User: The target is UDP-4-amino-4,6-dideoxy-N-acetyl-beta-L-altrosamine N-acetyltransferase.

Target sequence: MIKQMHKNFSCRGNLICNFVNLGPKEKELVRQWRNHDEIKKCMYSQKDISRKEHSDFILNLKHDENNFYWLIKTKTGGYLGVIYLNQVNYVSRNAYLGIYADPYSELSGKGKLLMGCLKYVAFTKFHLHTLKLEVIKDNHRAIEFYRREGFGIEGELIDFSYKNGRWSNVIIMGLINRKRKAEWK

Starting minibinder: DYDPMAELLLRYPQLSQKLKKLQRKQKAAGGKDPGLAAAIKATKKKAKAVEKKIEKQAKKEDAQ

Modelled complex:
Amino acid sequence: MIKQMHKNFSCRGNLICNFVNLGPKEKELVRQWRNHDEIKKCMYSQKDISRKEHSDFILNLKHDENNFYWLIKTKTGGYLGVIYLNQVNYVSRNAYLGIYADPYSELSGKGKLLMGCLKYVAFTKFHLHTLKLEVIKDNHRAIEFYRREGFGIEGELIDFSYKNGRWSNVIIMGLINRKRKAEWK
Amino acid sequence: DYDPMAELLLRYPQLSQKLKKLQRKQKAAGGKDPGLAAAIKATKKKAKAVEKKIEKQAKKEDAQ
């Protein structure tokens, strides 16, 4: 188990709190967010996650070297959302990413702040070269957001998502780390 | 280009996987094979040394 990768981080005044270090209140908060309809519709699975399933998931993260989840908090103690890396590959130095913002917050610009934290962790702590993401083709707002964040379209998976009685295509987008370490801080 | 942290982050999972394989072999052998016990101990020691190097490298990078 890599203790360094289980540490909390800090970036531009925001706290990047690993799920394995969350207290009971914060564990329940991220579970409720993940079960929120606005978050679920962007995920492959529509099923609600029980408290037991969520607790077991977090326990298993302590021994997982390839999947990492963080809760992002502001200096004032407010919550922004969750960022995560999946399928971290240490040979090829890449991972898939995910982000979901606090669905109850009216704060504008949450996505950009969350992405900044994700790039910081991925490129300065994990020393990754490449990030990938998957997004349903119909989610034009998310695709535009990722393009503004520097991601480019790399492919399309035909009929790869099944929801509400229909199949949808999934867009693959990618970002290559071309900046110096200091530029991510 | 050489990236010392990337090299360390690669080494640790390799040792972790080797340790899991040795532990499965020892369980299959009834838990009493002294050669496997020695290999497990040596692999744990190497993994701990790599963790310390990762921690040291991270502190160096955080100071920049």

Model: All structures and binding outcomes here are predictions, with no affinity measurements behind them.

User: How is binding affected by Asp3Pro, Leu10Ile and Tyr12Lys in the binder?

Model: Negatively, the predictions say. Pro3 touches the target's Arg93 and His127 but cannot make aspartate's salt bridge and hydrogen bond to them. Ile10 still meets target Tyr90 and Val91, while Lys12 keeps the hydrogen bond to target Met1's backbone but stops packing against that residue. Binder Glu61 also loses its salt bridge to Lys181. The lost polar contacts may matter, though no mutation is isolated.

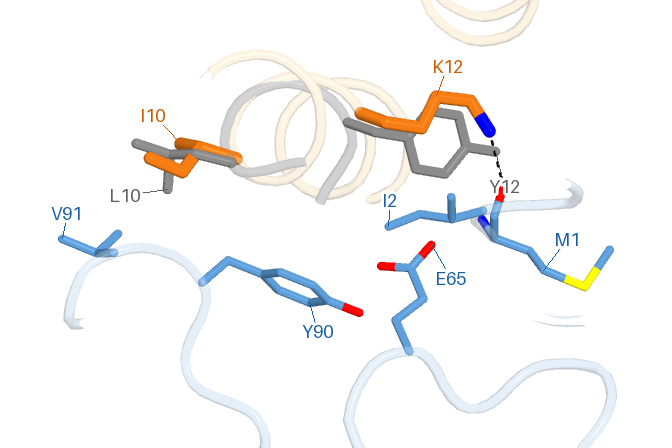
Tyr12Lys and Leu10Ile near target Met1, Ile2, Tyr90 and Val91, with old side chains gray, new ones orange and target residues blue. Here and below, any dashes link polar atoms that lie close in one sampled model; the text goes by what most predictions agree on, which may be fewer bonds.

User: Does the binder attach better after Ile54Glu?

Model: No, it is predicted to attach far less well. Ile54, in the second helix, rests against the target's Gln4, and with glutamate the binder finds no reliable placement. A charge probably suits this sheltered spot poorly.

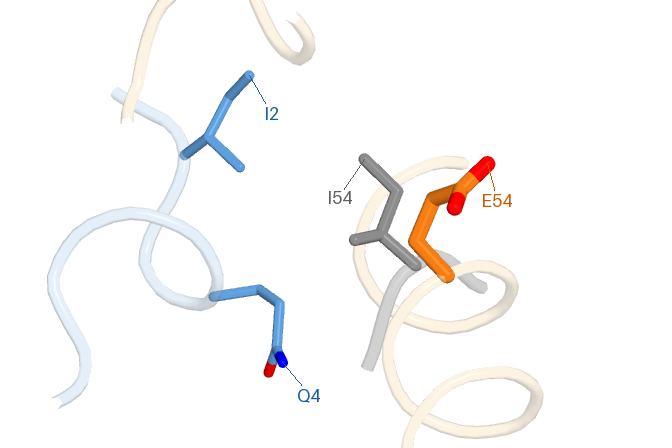
Ile54Glu overlaid on the incumbent's pose, with target Ile2 and Gln4.

User: I need a binder at least as good as the incumbent. Does Glu51Arg clear that bar?

Model: No, its predicted binding falls short. Glu51 only grazes the target's first three residues. Arg51 packs against target Lys3, but binder Gln64 loses its backbone hydrogen bond to Lys185. A positive charge beside Lys3 may be unwelcome.

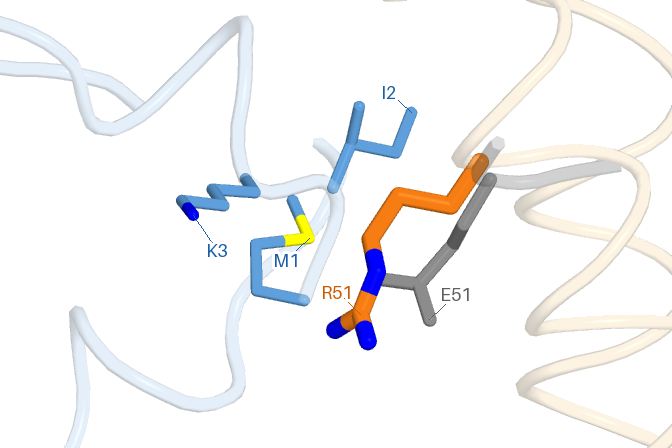
Glu51Arg beside target Met1, Ile2 and Lys3.

User: Gain, loss or no change from Asp3Phe, Leu10Phe and Tyr12Phe?

Model: A large predicted loss, with no dependable binding pose. Phenylalanine cannot reproduce Asp3's bonds to target Arg93 and His127, is bulkier than Leu10 against Tyr90 and Val91, and lacks Tyr12's hydroxyl near Met1. Their separate effects are unknown.

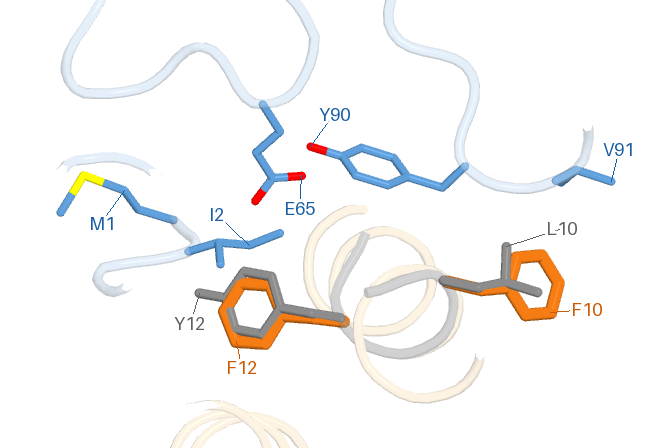
Tyr12Phe and Leu10Phe with target Met1, Ile2, Tyr90 and Val91.

User: What does Leu9Arg do to binding?

Model: It weakens predicted binding sharply. Leu9, in the first helix, sits among the target's Met5, Tyr90 and Phe126, and arginine leaves the pose uncertain. Burying a long, charged side chain in that hydrophobic patch is probably costly.

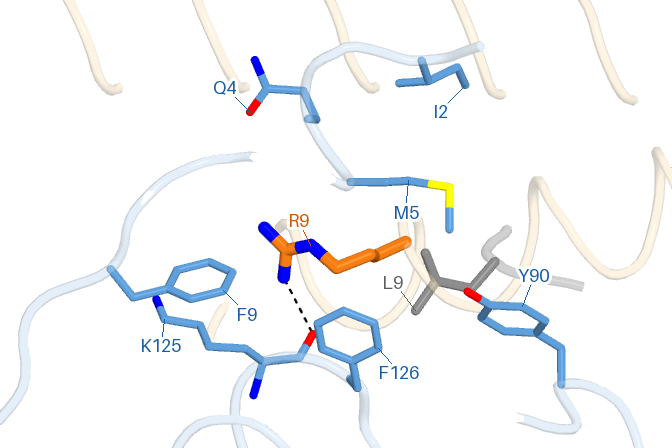
Leu9Arg among target Met5, Tyr90 and Phe126.

User: With Met5Gln, Tyr12Trp and Glu61Asp, does the binder hold on better?

Model: No, far less well in the model, which cannot place it confidently. Binder Met5 lies against target His127, Tyr12 against Met1 and Ile2, and Glu61 bonds to His127 and Lys181. Added polarity at 5, bulk at 12 or shorter reach at 61 could each contribute.

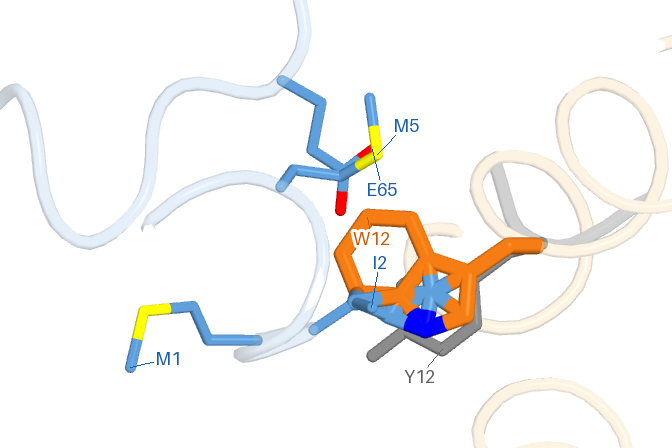
Tyr12Trp near target Met1, Ile2 and Met5.

User: Is Tyr12Thr at least as good as the incumbent?

Model: Yes, it about matches it in predicted binding. Threonine loses the hydrogen bond to target Met1's backbone but still packs against Met1 and Ile2. Binder Glu51 gains contact with Ile2 and a hydrogen bond to Gln4's backbone, perhaps compensating. The ring seems dispensable, but the starting design remains the incumbent.

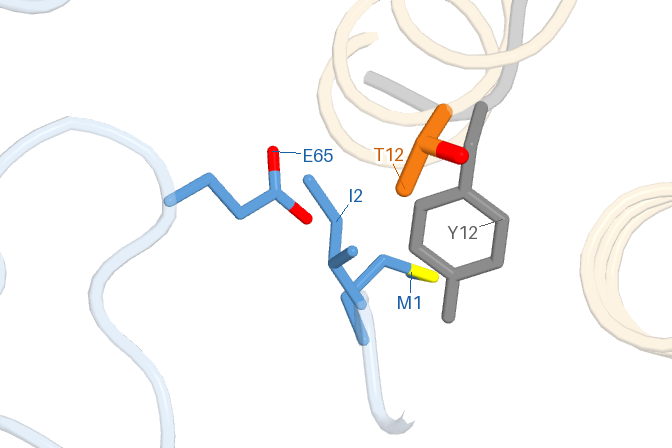
Tyr12Thr beside target Met1 and Ile2.

User: Do Asp3Val, Leu9Ser and Glu55Arg bring a gain, a loss or no change?

Model: A large computed loss, leaving no trustworthy pose. Valine cannot form Asp3's salt bridge to target Arg93, and small, polar serine probably underfills Leu9's hydrophobic site. Binder Glu55 has no lasting target contact to lose.

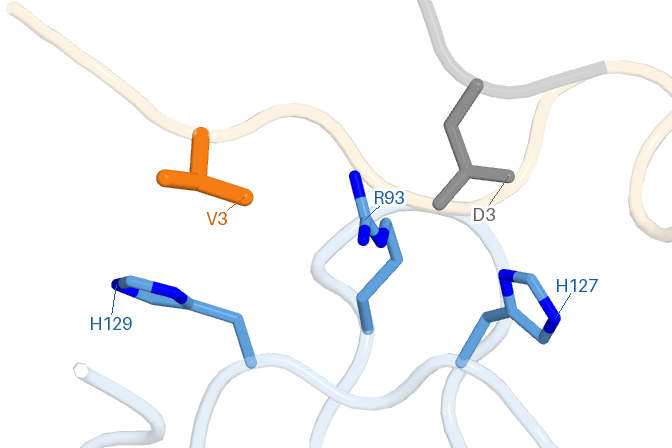
Asp3Val overlaid on the incumbent's pose, with target Arg93, His127 and His129.

User: How is binding affected by Leu9Val, Leu10Tyr and Asp62Glu?

Model: Very negatively in the prediction, and the binder's placement becomes unclear. Valine may not reach as far as Leu9 toward target Phe126, tyrosine may crowd Tyr90 and Val91, and glutamate lengthens the side chain that pairs with Lys125. Chemically mild swaps might still spoil the fit.

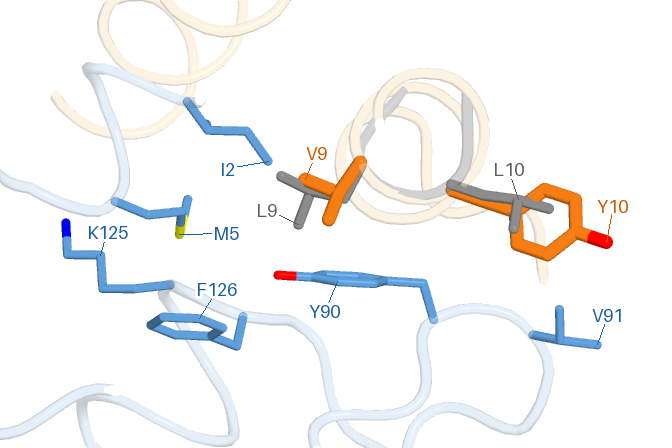
Leu9Val and Leu10Tyr overlaid on the incumbent's pose, with target Met5, Tyr90, Val91 and Phe126.

User: Does the binder attach better after Asp3Glu, Ala6Ser and Leu10Tyr?

Model: No, it is expected to attach far less well, without a settled pose. Glu3 keeps the charge facing target Arg93 but changes its reach, and Ser6 adds a hydroxyl where alanine touches that arginine. Every variant so far with a ring at binder position 10 fares badly, though always alongside other mutations.

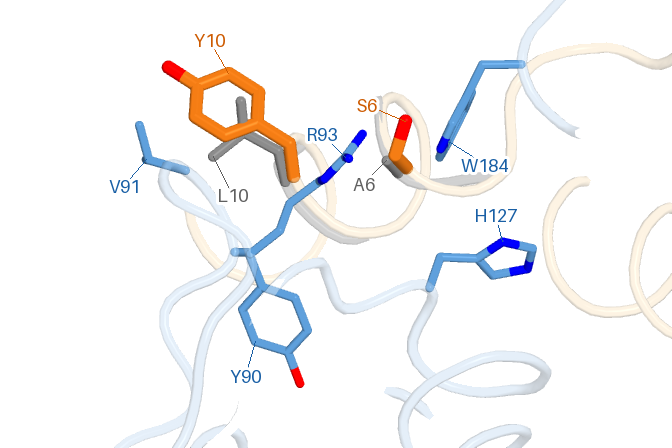
Leu10Tyr and Ala6Ser near target Tyr90, Val91 and Arg93.

User: Does the variant with Leu9Ile, Ser16Thr and Glu51Asp at least match the incumbent?

Model: No, it falls far short in the prediction and has no convincing pose. Isoleucine and threonine branch close to the backbone, which could disturb Leu9's packing and Ser16's hydrogen bond to target Glu65. Aspartate shortens a side chain that hardly reaches the target. The cause remains unresolved.

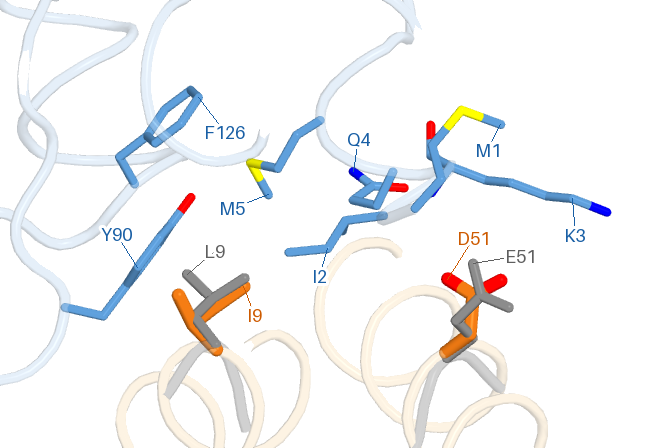
Leu9Ile and Glu51Asp overlaid on the incumbent's pose, with target Lys3, Met5, Tyr90 and Phe126.

User: Gain, loss or no change from Leu9Ala, Glu51Gln and Glu61Leu?

Model: A large predicted loss, again without a reliable pose. Alanine removes most of the side chain that meets target Met5, Tyr90 and Phe126, and leucine cannot make Glu61's salt bridge to Lys181. Either seems a likelier cause than neutralizing the peripheral Glu51.

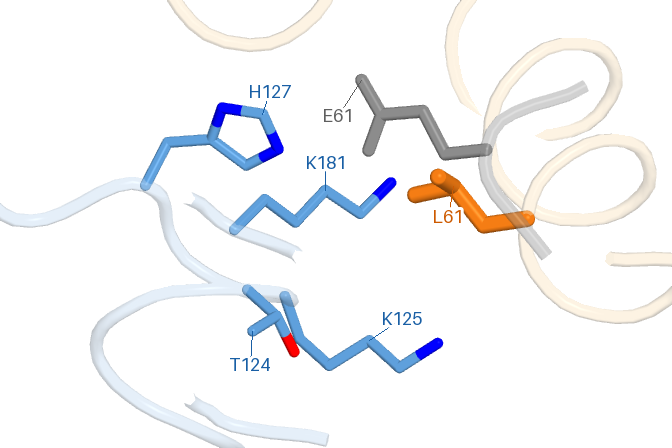
Glu61Leu overlaid on the incumbent's pose, with target Lys125, His127 and Lys181.

User: How does Pro13Val affect binding?

Model: Positively, by prediction, so this variant becomes the incumbent. Pro13 touches target Tyr90, whereas valine packs against both Tyr90 and Glu65. Binder Lys20 gains a salt bridge to Glu65 and a hydrogen bond to His63's backbone, and Asp3 now packs against Arg93. Removing a proline may let the first helix settle better against the target.

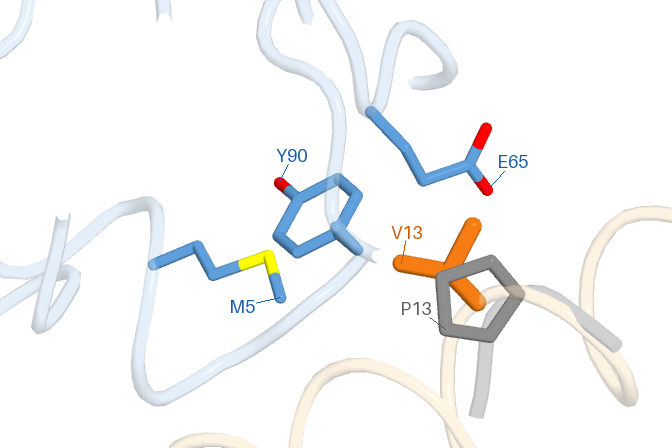
Pro13Val with target Met5, Glu65 and Tyr90.

User: Does adding Met5Gln alone make the binder attach better?

Model: No, it is predicted to attach less well. Glutamine touches target His127 just as methionine does, so the contacts do not explain the drop. Methionine's less polar side chain may simply make a better partner for the histidine ring.

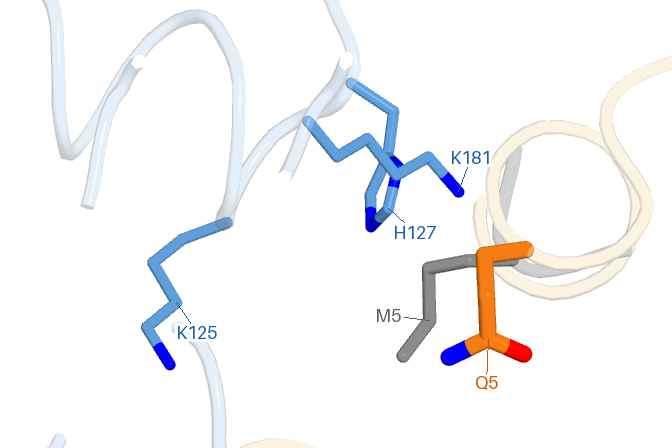
Met5Gln near target Lys125, His127 and Lys181.

User: Does the combination of Tyr12Phe, Lys48Glu and Lys59Glu reach the incumbent's level?

Model: Yes, its predicted binding surpasses it, and all three mutations carry forward. In the Val13 design, Tyr12 packs only against target Ile2, while Phe12 also reaches Met1. Binder positions 48 and 59 make no steady target contact before or after. Better packing or a less positive second helix near the target's lysines could be responsible.

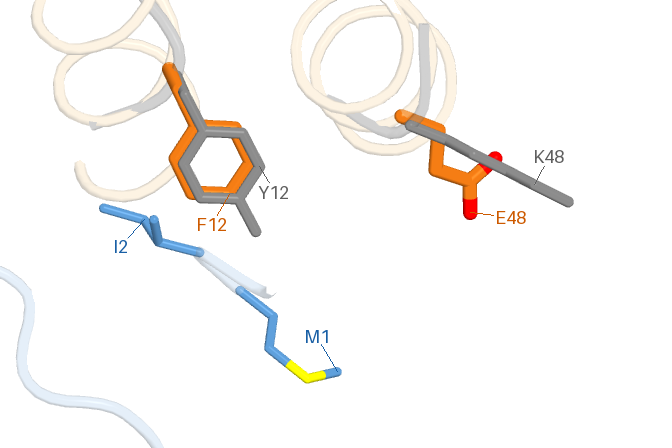
Tyr12Phe and Lys48Glu, with target Met1 and Ile2.

User: Gain, loss or no change from Phe12Tyr, Lys46Glu and Glu51Asn?

Model: A predicted gain, giving a new incumbent. Tyr12 keeps phenylalanine's packing and hydrogen-bonds to target Met1's backbone. Asn51 retains Glu51's packing and hydrogen bond with Lys3 and also bonds to Met1's backbone. Glu46 makes no steady target contact. Elsewhere in the binder, Glu48 forms a salt bridge with Lys3 and Leu9 reaches Ile2, while Lys20 loses its bond to His63. A firmer hold on the target's N-terminus is a plausible explanation, though no single mutation can take the credit.

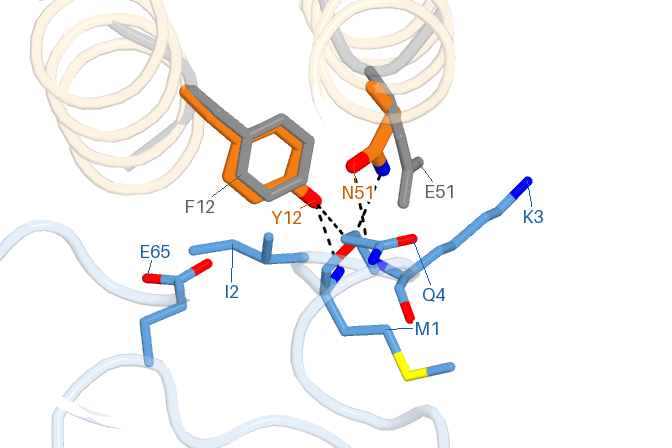
Glu51Asn and Phe12Tyr around target Met1, Ile2 and Lys3.

User: How is binding affected by Asp3Tyr, Leu9Phe and Leu10Gln?

Model: Very negatively, the model indicates. Tyr3 touches target Arg93 but loses the salt bridge and all contact with His127. Phe9 keeps leucine's partners, and Gln10 keeps its packing while adding a hydrogen bond to Tyr90's backbone. The binder's Ala6 loses contact with Arg93, Lys20 its salt bridge to Glu65, and Asn51 its packing on Lys3. Losing Asp3 may hurt, or the larger Phe9 may shift the helix.

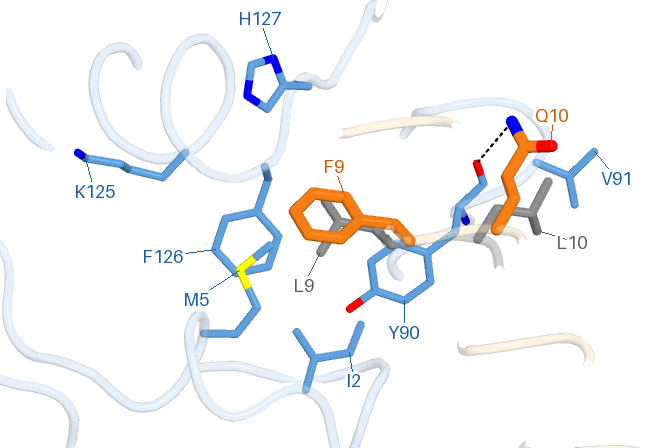
Leu9Phe and Leu10Gln among target Met5, Tyr90, Val91 and Phe126.

User: Which design is best overall, and what does this target want?

Model: The best carries Pro13Val, Lys46Glu, Lys48Glu, Glu51Asn and Lys59Glu, with Tyr12 restored. It has a confidently modelled interface and is predicted to bind far better than the start.

Final sequence: DYDPMAELLLRYVQLSQKLKKLQRKQKAAGGKDPGLAAAIKATKKEAEAVNKKIEKQAEKEDAQ

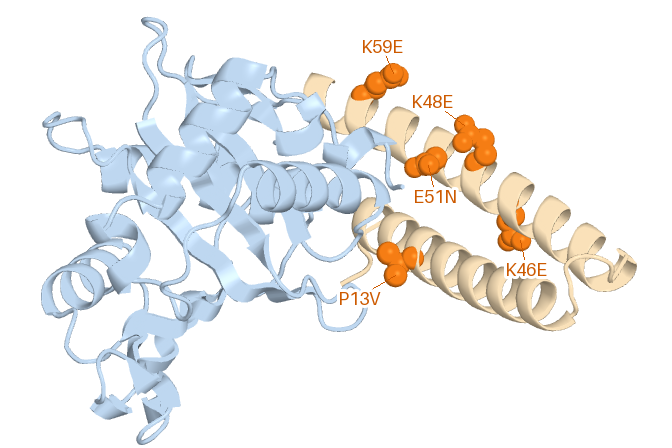
The whole final complex, with the target pale blue, the binder pale orange and side chains that differ from the start as orange spheres.

The predictions favor a hydrophobic center: binder Leu9 against target Ile2, Met5, Tyr90 and Phe126, Leu10 against Tyr90 and Val91, and valine over proline at 13. They also favor Met5 against target His127 and Ile54 against Gln4. Every variant replacing Leu9 fares far worse, although only arginine is tested alone.

Around that center, the favored design pairs binder Asp3 with target Arg93, Lys20 with Glu65, Glu48 with Lys3, Glu61 with Lys181 and Asp62 with Lys125. Its Tyr12 and Asn51 hydrogen-bond to the target's N-terminal backbone, though position 12 also tolerates threonine and phenylalanine.

The predictions argue most directly against arginine at binder positions 9 and 51, glutamate at 54 and glutamine at 5. Rings at 10 and replacements for Asp3, Glu61 or Asp62 also look unfavorable, but that evidence comes only from combined mutations.